Interviewer: What is the target, and where does the binder sit?

Designer: It is a class I SAM-dependent methyltransferase from Maribacter. The site is its N-terminal helix and nearby loops. Every structure and binding effect we discuss is computed, not measured.

Interviewer: The target sequence is: MFRFISFIKFYLTANNQHGIHSPFVYDYITKCLYQNKKLKLPISLKLVVKSITYFKYQSIFLVGDYKASEEVVEWHCPDISFIENNADVVLANISDLSNINLDFRNGSNDRMLLLDGIHKNKRNLESWKNLKSEHNVRVTIDMFYCGAVFFRKEQAKEHFKIRI

The starting 79-residue minibinder is: METRRERLRRIARIAAASLARNGGEDFDPELLRELRDLDEAELDEIIDEMMDDLIESMRRRAEEDPDNPYIKEFFELLQ

In silico complex, binder last:
Amino acid sequence: MFRFISFIKFYLTANNQHGIHSPFVYDYITKCLYQNKKLKLPISLKLVVKSITYFKYQSIFLVGDYKASEEVVEWHCPDISFIENNADVVLANISDLSNINLDFRNGSNDRMLLLDGIHKNKRNLESWKNLKSEHNVRVTIDMFYCGAVFFRKEQAKEHFKIRI
Amino acid sequence: METRRERLRRIARIAAASLARNGGEDFDPELLRELRDLDEAELDEIIDEMMDDLIESMRRRAEEDPDNPYIKEFFELLQ
Repeated sequence: MFRFISFIKFYLTANNQHGIHSPFVYDYITKCLYQNKKLKLPISLKLVVKSITYFKYQSIFLVGDYKASEEVVEWHCPDISFIENNADVVLANISDLSNINLDFRNGSNDRMLLLDGIHKNKRNLESWKNLKSEHNVRVTIDMFYCGAVFFRKEQAKEHFKIRI
Repeated sequence: METRRERLRRIARIAAASLARNGGEDFDPELLRELRDLDEAELDEIIDEMMDDLIESMRRRAEEDPDNPYIKEFFELLQ
């Protein structure tokens, strides 16, 4: 019941690209998220693989259970380095957020944090809402299954809900 | 003047019509603004009011875009 109502609230309040006025977000949506629809991966892995290619990321931290996905990620992104500190992108379940190094959350201008399970239950959604309010968090994109977080200091603080 | 209940019913009817017209692909910006201004309780009332229309819209979307993950998720959660 929680996820069904959460999904409907998301669906009724989300955009496609036609309401997006941020050039950064518009380009990410149209040139990355909406491309290669037929890629056969779980949604979180599909999103991270496409994002690595789009942003030209060279390193990734696969948190917790996502460590089992190294071979799949390497197959799609053969030049990627798997590291735990100062990675360009972090993929985690949001329930593991407290286990992530705090320096990453205050990290470089170009990093992305991709969080799975943000609407899974009330606790996860509250964690997502709290994350959006953090000072250094600039752009967030809620895609229902996953949330992308960017720390780009040059951008106004904005929170998007996007149907992909 | 319009009561709170009348306002919520009006918003639900406009949203249902938009779903019927374009399959929920792109809501009118004014409708989105109204939906985003609602609190959680108001959204719950809207959802109750428009559930049948939402289901019908999602059935149409499933025929037009069968690989859409949101359409699949809707019907999985509806069970």

Each design modifies the best so far, the parent sequence. Binder Arg36 rests against target Thr13 and hydrogen-bonds to its backbone and to Asn15. Does arginine 36 to glycine leave affinity intact?

Designer: No, predicted affinity drops. Glycine makes no lasting contact, so losing those interactions probably explains it.

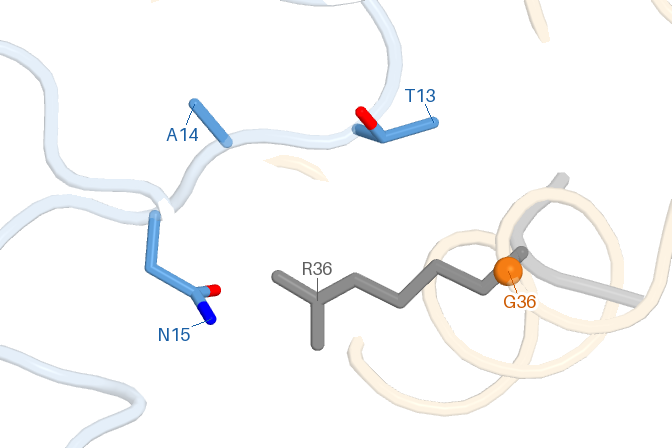
Arginine 36 to glycine near Thr13, Ala14 and Asn15, with the old side chain gray, the new orange and target residues blue. The close-ups each come from a single predicted structure, whose polar contacts are dashed; some don't hold up in repeat predictions, and the text doesn't count them.

Interviewer: Binder Leu35 touches target Leu12, and Leu43 touches target Lys9. Does binding survive leucine 35 to alanine plus leucine 43 to tyrosine intact?

Designer: No, predicted binding weakens sharply, and no reliable pose emerges. Lost packing or crowding could be responsible, but neither substitution is isolated.

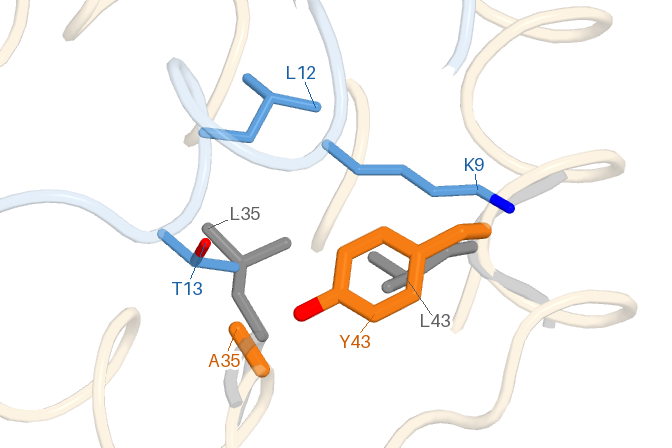
Leucine 35 to alanine and leucine 43 to tyrosine, overlaid on the earlier pose, near target Lys9, Leu12 and Thr13.

Interviewer: Does leucine 35 to proline alone, at that Leu12 contact, make a poorer binder than the parent sequence?

Designer: Yes, far poorer in the prediction, with no dependable placement. Proline probably disrupts the binder's second helix besides removing leucine's packing.

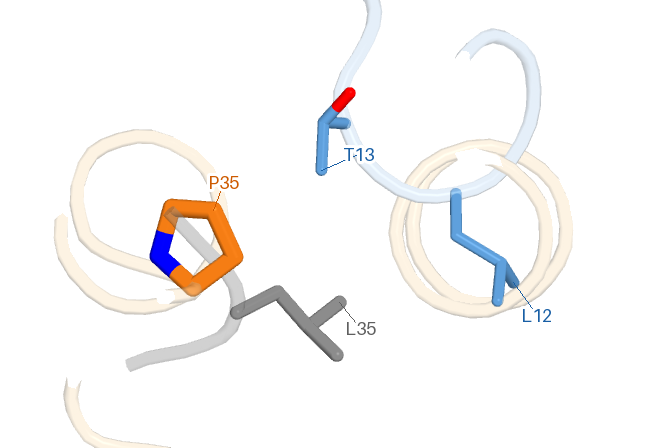
Leucine 35 to proline, overlaid on the earlier pose, near target Leu12 and Thr13.

Interviewer: Binder Glu40 forms a salt bridge with target Lys9. Does glutamate 40 to aspartate, with leucine 35 to glutamate, weaken or strengthen binding?

Designer: It greatly weakens modelled binding and leaves the pose uncertain. A charge beside hydrophobic target Leu12 could hurt, as could a shorter reach toward Lys9.

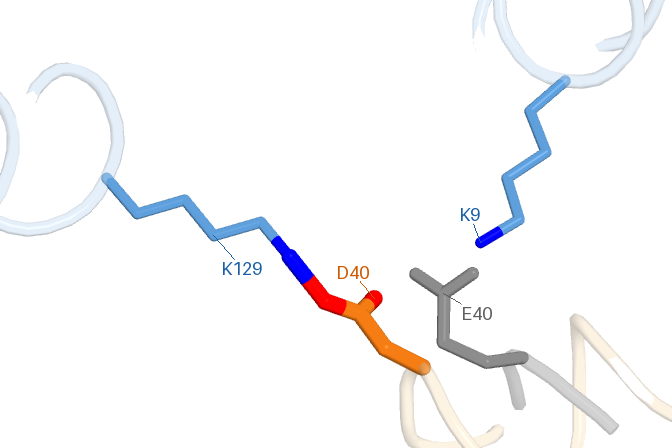
Glutamate 40 to aspartate near target Lys9 and Lys129.

Interviewer: Tell me whether leucine 43 to glutamate, where the binder leans on target Lys9, affects binding.

Designer: It seems to: predicted binding weakens. Glutamate keeps the contact and adds a salt bridge to Lys9, but perhaps that cannot replace leucine's hydrophobic bulk.

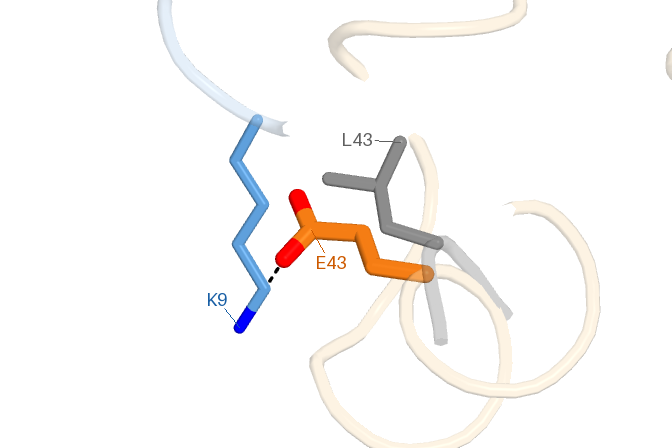
Leucine 43 to glutamate beside target Lys9.

Interviewer: Binder Glu73 pairs with target Arg3 and touches Phe7, Phe144 and Tyr145. Binder Phe74 meets target Phe4, Phe7 and Ile8. Is glutamate 73 to aspartate with phenylalanine 74 to tyrosine worth pursuing?

Designer: No, it is predicted to bind far worse, without a trustworthy pose. Either the shorter acid or a hydroxyl among hydrophobic residues might be responsible.

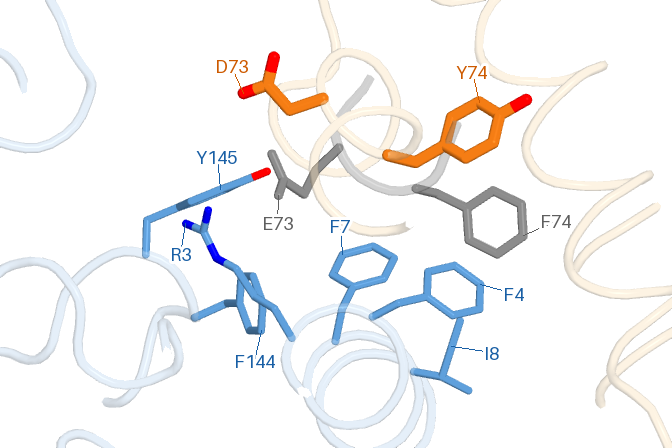
Glutamate 73 to aspartate and phenylalanine 74 to tyrosine near target Arg3, Phe4, Phe7 and Tyr145.

Interviewer: Binder Met58 touches target Tyr11, while Glu40 pairs with target Lys9. Does methionine 58 to tyrosine plus glutamate 40 to aspartate preserve affinity?

Designer: No, computed affinity falls steeply. The placement is too uncertain for contacts to explain why. Both designs with Asp40 fare badly, though neither isolates it.

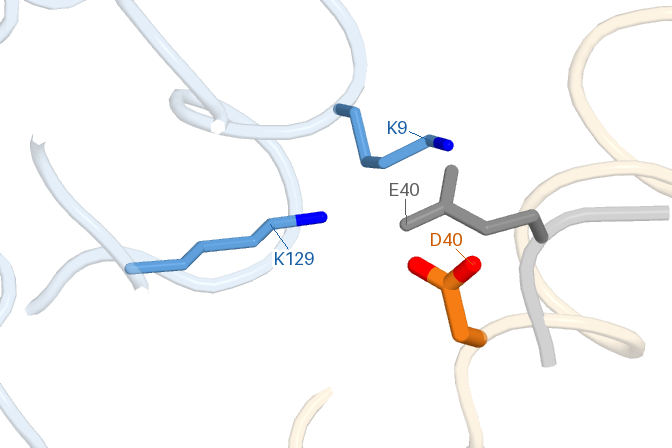
Glutamate 40 to aspartate beside target Lys9 and Lys129.

Interviewer: Binder Tyr70 contacts target residues including Phe7, Phe10 and Tyr145, and hydrogen-bonds to the backbones of Met143, Ile162 and Ile164. Does binding survive tyrosine 70 to tryptophan?

Designer: Yes, and it is predicted to improve, making this the parent sequence. Tryptophan gives up those bonds and lies against target Phe7 and Tyr11, whose rings may suit its broad face.

Contacts shift elsewhere, which may also contribute. Binder Leu19 and Ile47 gain target Leu12, and the Gly23 backbone bonds to target Arg163. Binder Glu25, Leu54 and Met58 lose their contacts with target Asn16, Ile8 and Tyr11, respectively.

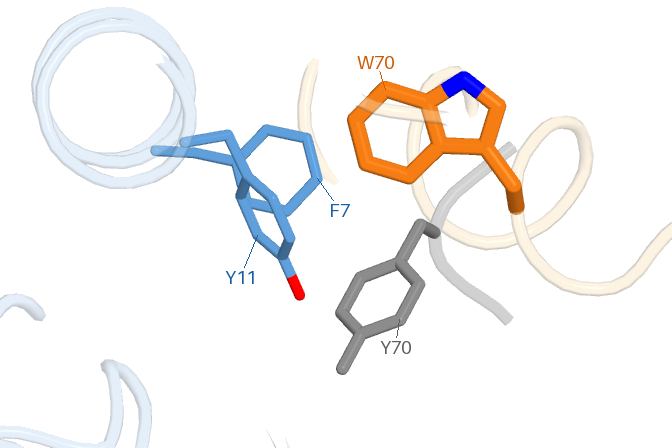
Tyrosine 70 to tryptophan near target Phe7 and Tyr11, with the old binder overlaid on the new pose.

Interviewer: Binder Ala15 grazes target Leu12, and Arg36 still holds target Thr13 and Asn15. Does alanine 15 to isoleucine with arginine 36 to lysine make a poorer binder?

Designer: Yes, the prediction is poorer. Isoleucine packs against Leu12, but lysine keeps only Asn15. Binder Ile47 loses Leu12, and Gly23 switches from target Arg163 to Tyr11. Losing Thr13 may matter, as with glycine at 36.

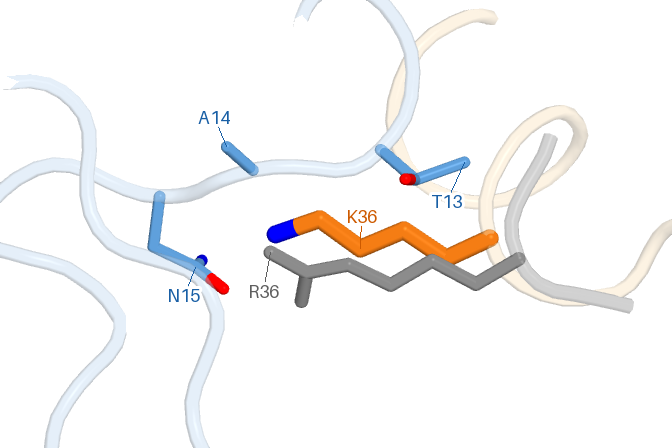
Arginine 36 to lysine near target Thr13, Ala14 and Asn15.

Interviewer: Binder Met51 touches target Phe4. Does methionine 51 to isoleucine weaken or strengthen binding?

Designer: Neither; predicted binding is about steady, so methionine stays. Isoleucine also reaches Phe4, apparently offering comparable hydrophobic surface.

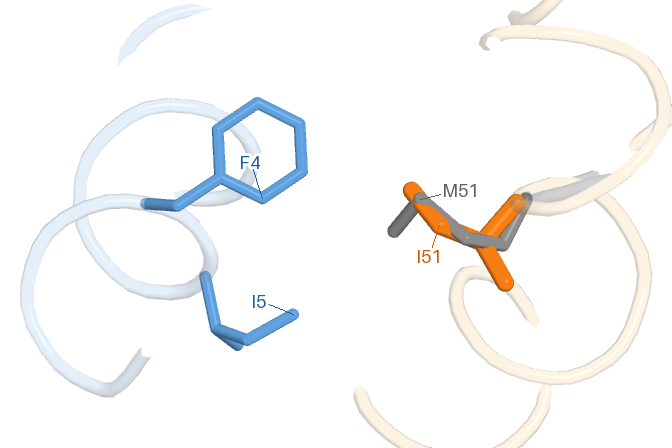
Methionine 51 to isoleucine near target Phe4 and Ile5.

Interviewer: Binder Glu73 now touches target Phe7 and Tyr145, hydrogen-bonding to the latter, and Leu78 meets target Phe4. Tell me whether glutamate 73 to valine plus leucine 78 to alanine affects binding.

Designer: It seems to: modelled binding weakens greatly. Valine keeps only Phe7, alanine still touches Phe4, and binder Gly23 loses target Arg163. Losing Tyr145 and shrinking residue 78 could both contribute.

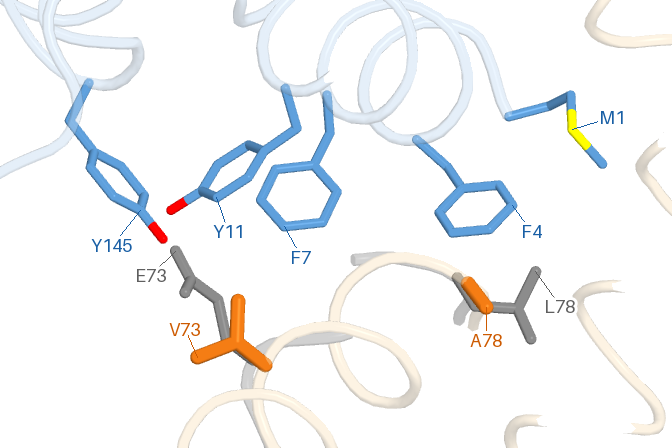
Glutamate 73 to valine and leucine 78 to alanine near target Phe4, Phe7 and Tyr145.

Interviewer: Is leucine 78 to histidine, at that same Phe4 contact, worth pursuing?

Designer: No, it is expected to bind worse. Histidine still meets Phe4, but its polar ring probably suits that surface less well.

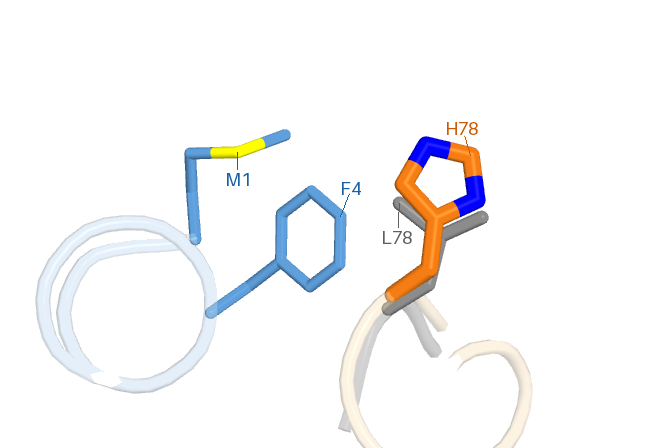
Leucine 78 to histidine near target Met1 and Phe4.

Interviewer: In a binder loop, the Gly23 backbone bonds to target Arg163. Does glycine 23 to asparagine leave affinity intact?

Designer: No, predicted affinity drops. Asparagine has no stable contact, although binder Asp26 gains target Asn16 and a salt bridge to Arg163. The loop may need glycine's flexibility.

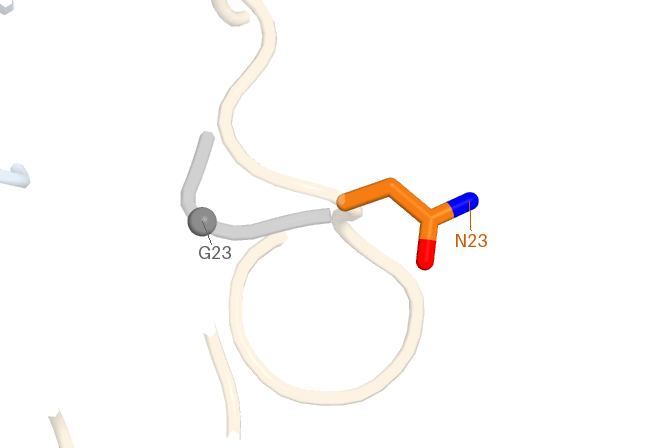
Glycine 23 to asparagine, with the old binder overlaid on the new pose and no target residue near enough to draw.

Interviewer: Does binding survive methionine 51 to leucine, at the contact with target Phe4?

Designer: Yes, essentially intact in the prediction, and the parent sequence stays. Leucine keeps Phe4, and binder Arg36 adds a bond to the target's Ala14 backbone. Position 51 seems to accept various hydrophobic shapes.

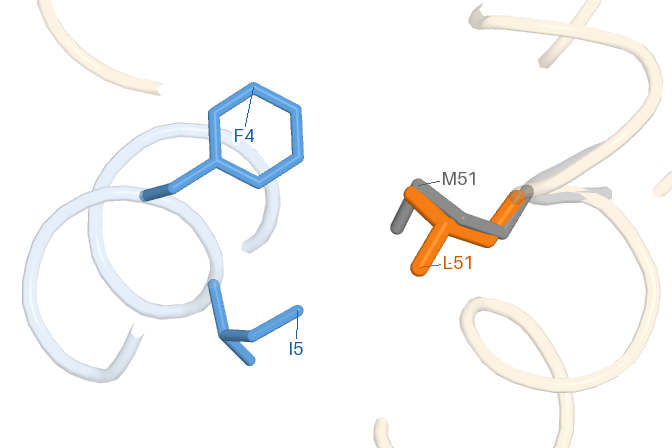
Methionine 51 to leucine near target Phe4 and Ile5.

Interviewer: Binder Arg36 holds target Thr13 and Asn15, while Leu77 touches target Arg3 and Phe7. Does arginine 36 to asparagine with leucine 77 to valine make a poorer binder?

Designer: No, it is predicted to bind better and becomes the parent sequence. Asparagine drops Asn15 but keeps both Thr13 interactions. Valine adds target Phe4 to leucine's contacts, while binder Phe74 loses target Ile8. The smaller side chains may fit more neatly, but neither earns the credit alone.

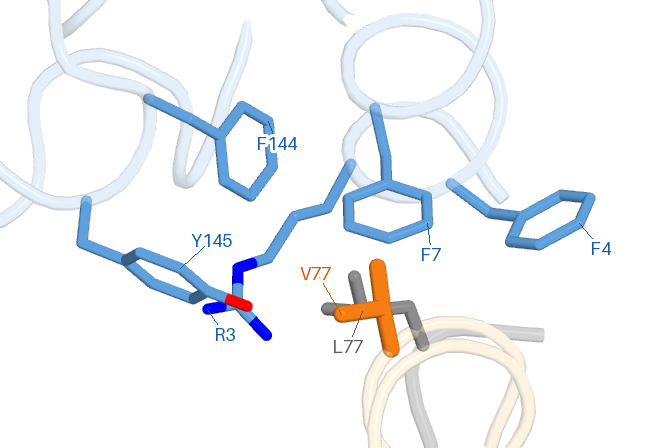
Leucine 77 to valine near target Arg3, Phe4 and Phe7.

Interviewer: Binder Asp44 forms a salt bridge with target Lys9. Does aspartate 44 to glutamate weaken or strengthen binding?

Designer: Neither; computed binding is about the same, so aspartate stays. The bridge persists, probably because flexible lysine accommodates either length.

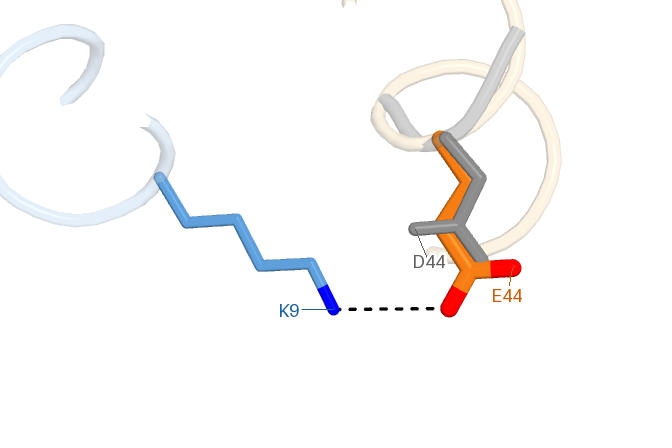
Aspartate 44 to glutamate beside target Lys9.

Interviewer: Binder Glu73 still touches target Phe7 and bonds to Tyr145. Tell me whether glutamate 73 to phenylalanine affects binding.

Designer: It seems to: predicted binding weakens sharply. The ring touches target Phe7, Tyr11 and Tyr145 but cannot make glutamate's hydrogen bond. Binder Asn36 also loses its bond to target Thr13, and Ile47 loses target Leu12. Aromatic packing apparently cannot compensate.

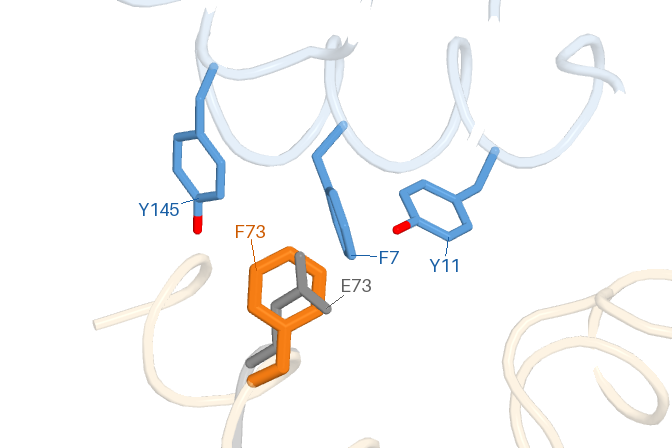
Glutamate 73 to phenylalanine near target Phe7, Tyr11 and Tyr145.

Interviewer: Which design is best overall?

Designer: The one carrying tyrosine 70 to tryptophan, arginine 36 to asparagine and leucine 77 to valine, predicted to bind far better than the start, with a confidently modelled interface. Its sequence is: METRRERLRRIARIAAASLARNGGEDFDPELLRELNDLDEAELDEIIDEMMDDLIESMRRRAEEDPDNPWIKEFFEVLQ

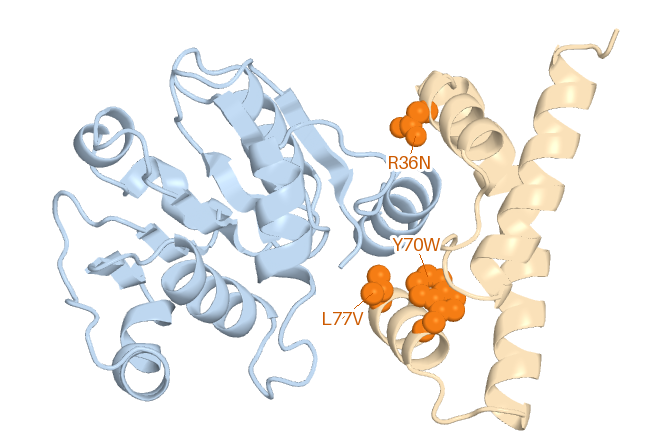
The final complex, with the target pale blue, the binder pale orange and side chains that differ from the start as orange spheres.

Interviewer: What does this target want from a binder?

Designer: The predictions favor hydrophobic cover along the target helix. Binder Trp70 lies against target Phe7 and Tyr11. Binder Met51, Phe74, Val77 and Leu78 gather around target Phe4, with isoleucine or leucine also tolerated at 51. Binder Leu19, Phe27, Leu35, Ile47 and Met50 surround target Leu12.

They also favor specific polar partners: Glu40 and either acid at 44 for target Lys9, Asn36 for the target's Thr13 backbone, Glu73 for target Tyr145, and the Gly23 and Gly24 backbones for target Arg163.

Single substitutions argue against proline at 35, glycine at 36, glutamate at 43, phenylalanine at 73, histidine at 78 and asparagine at 23. Every design replacing Leu35 or Glu73 is predicted to be far worse, though most carry a second substitution, so both look worth keeping.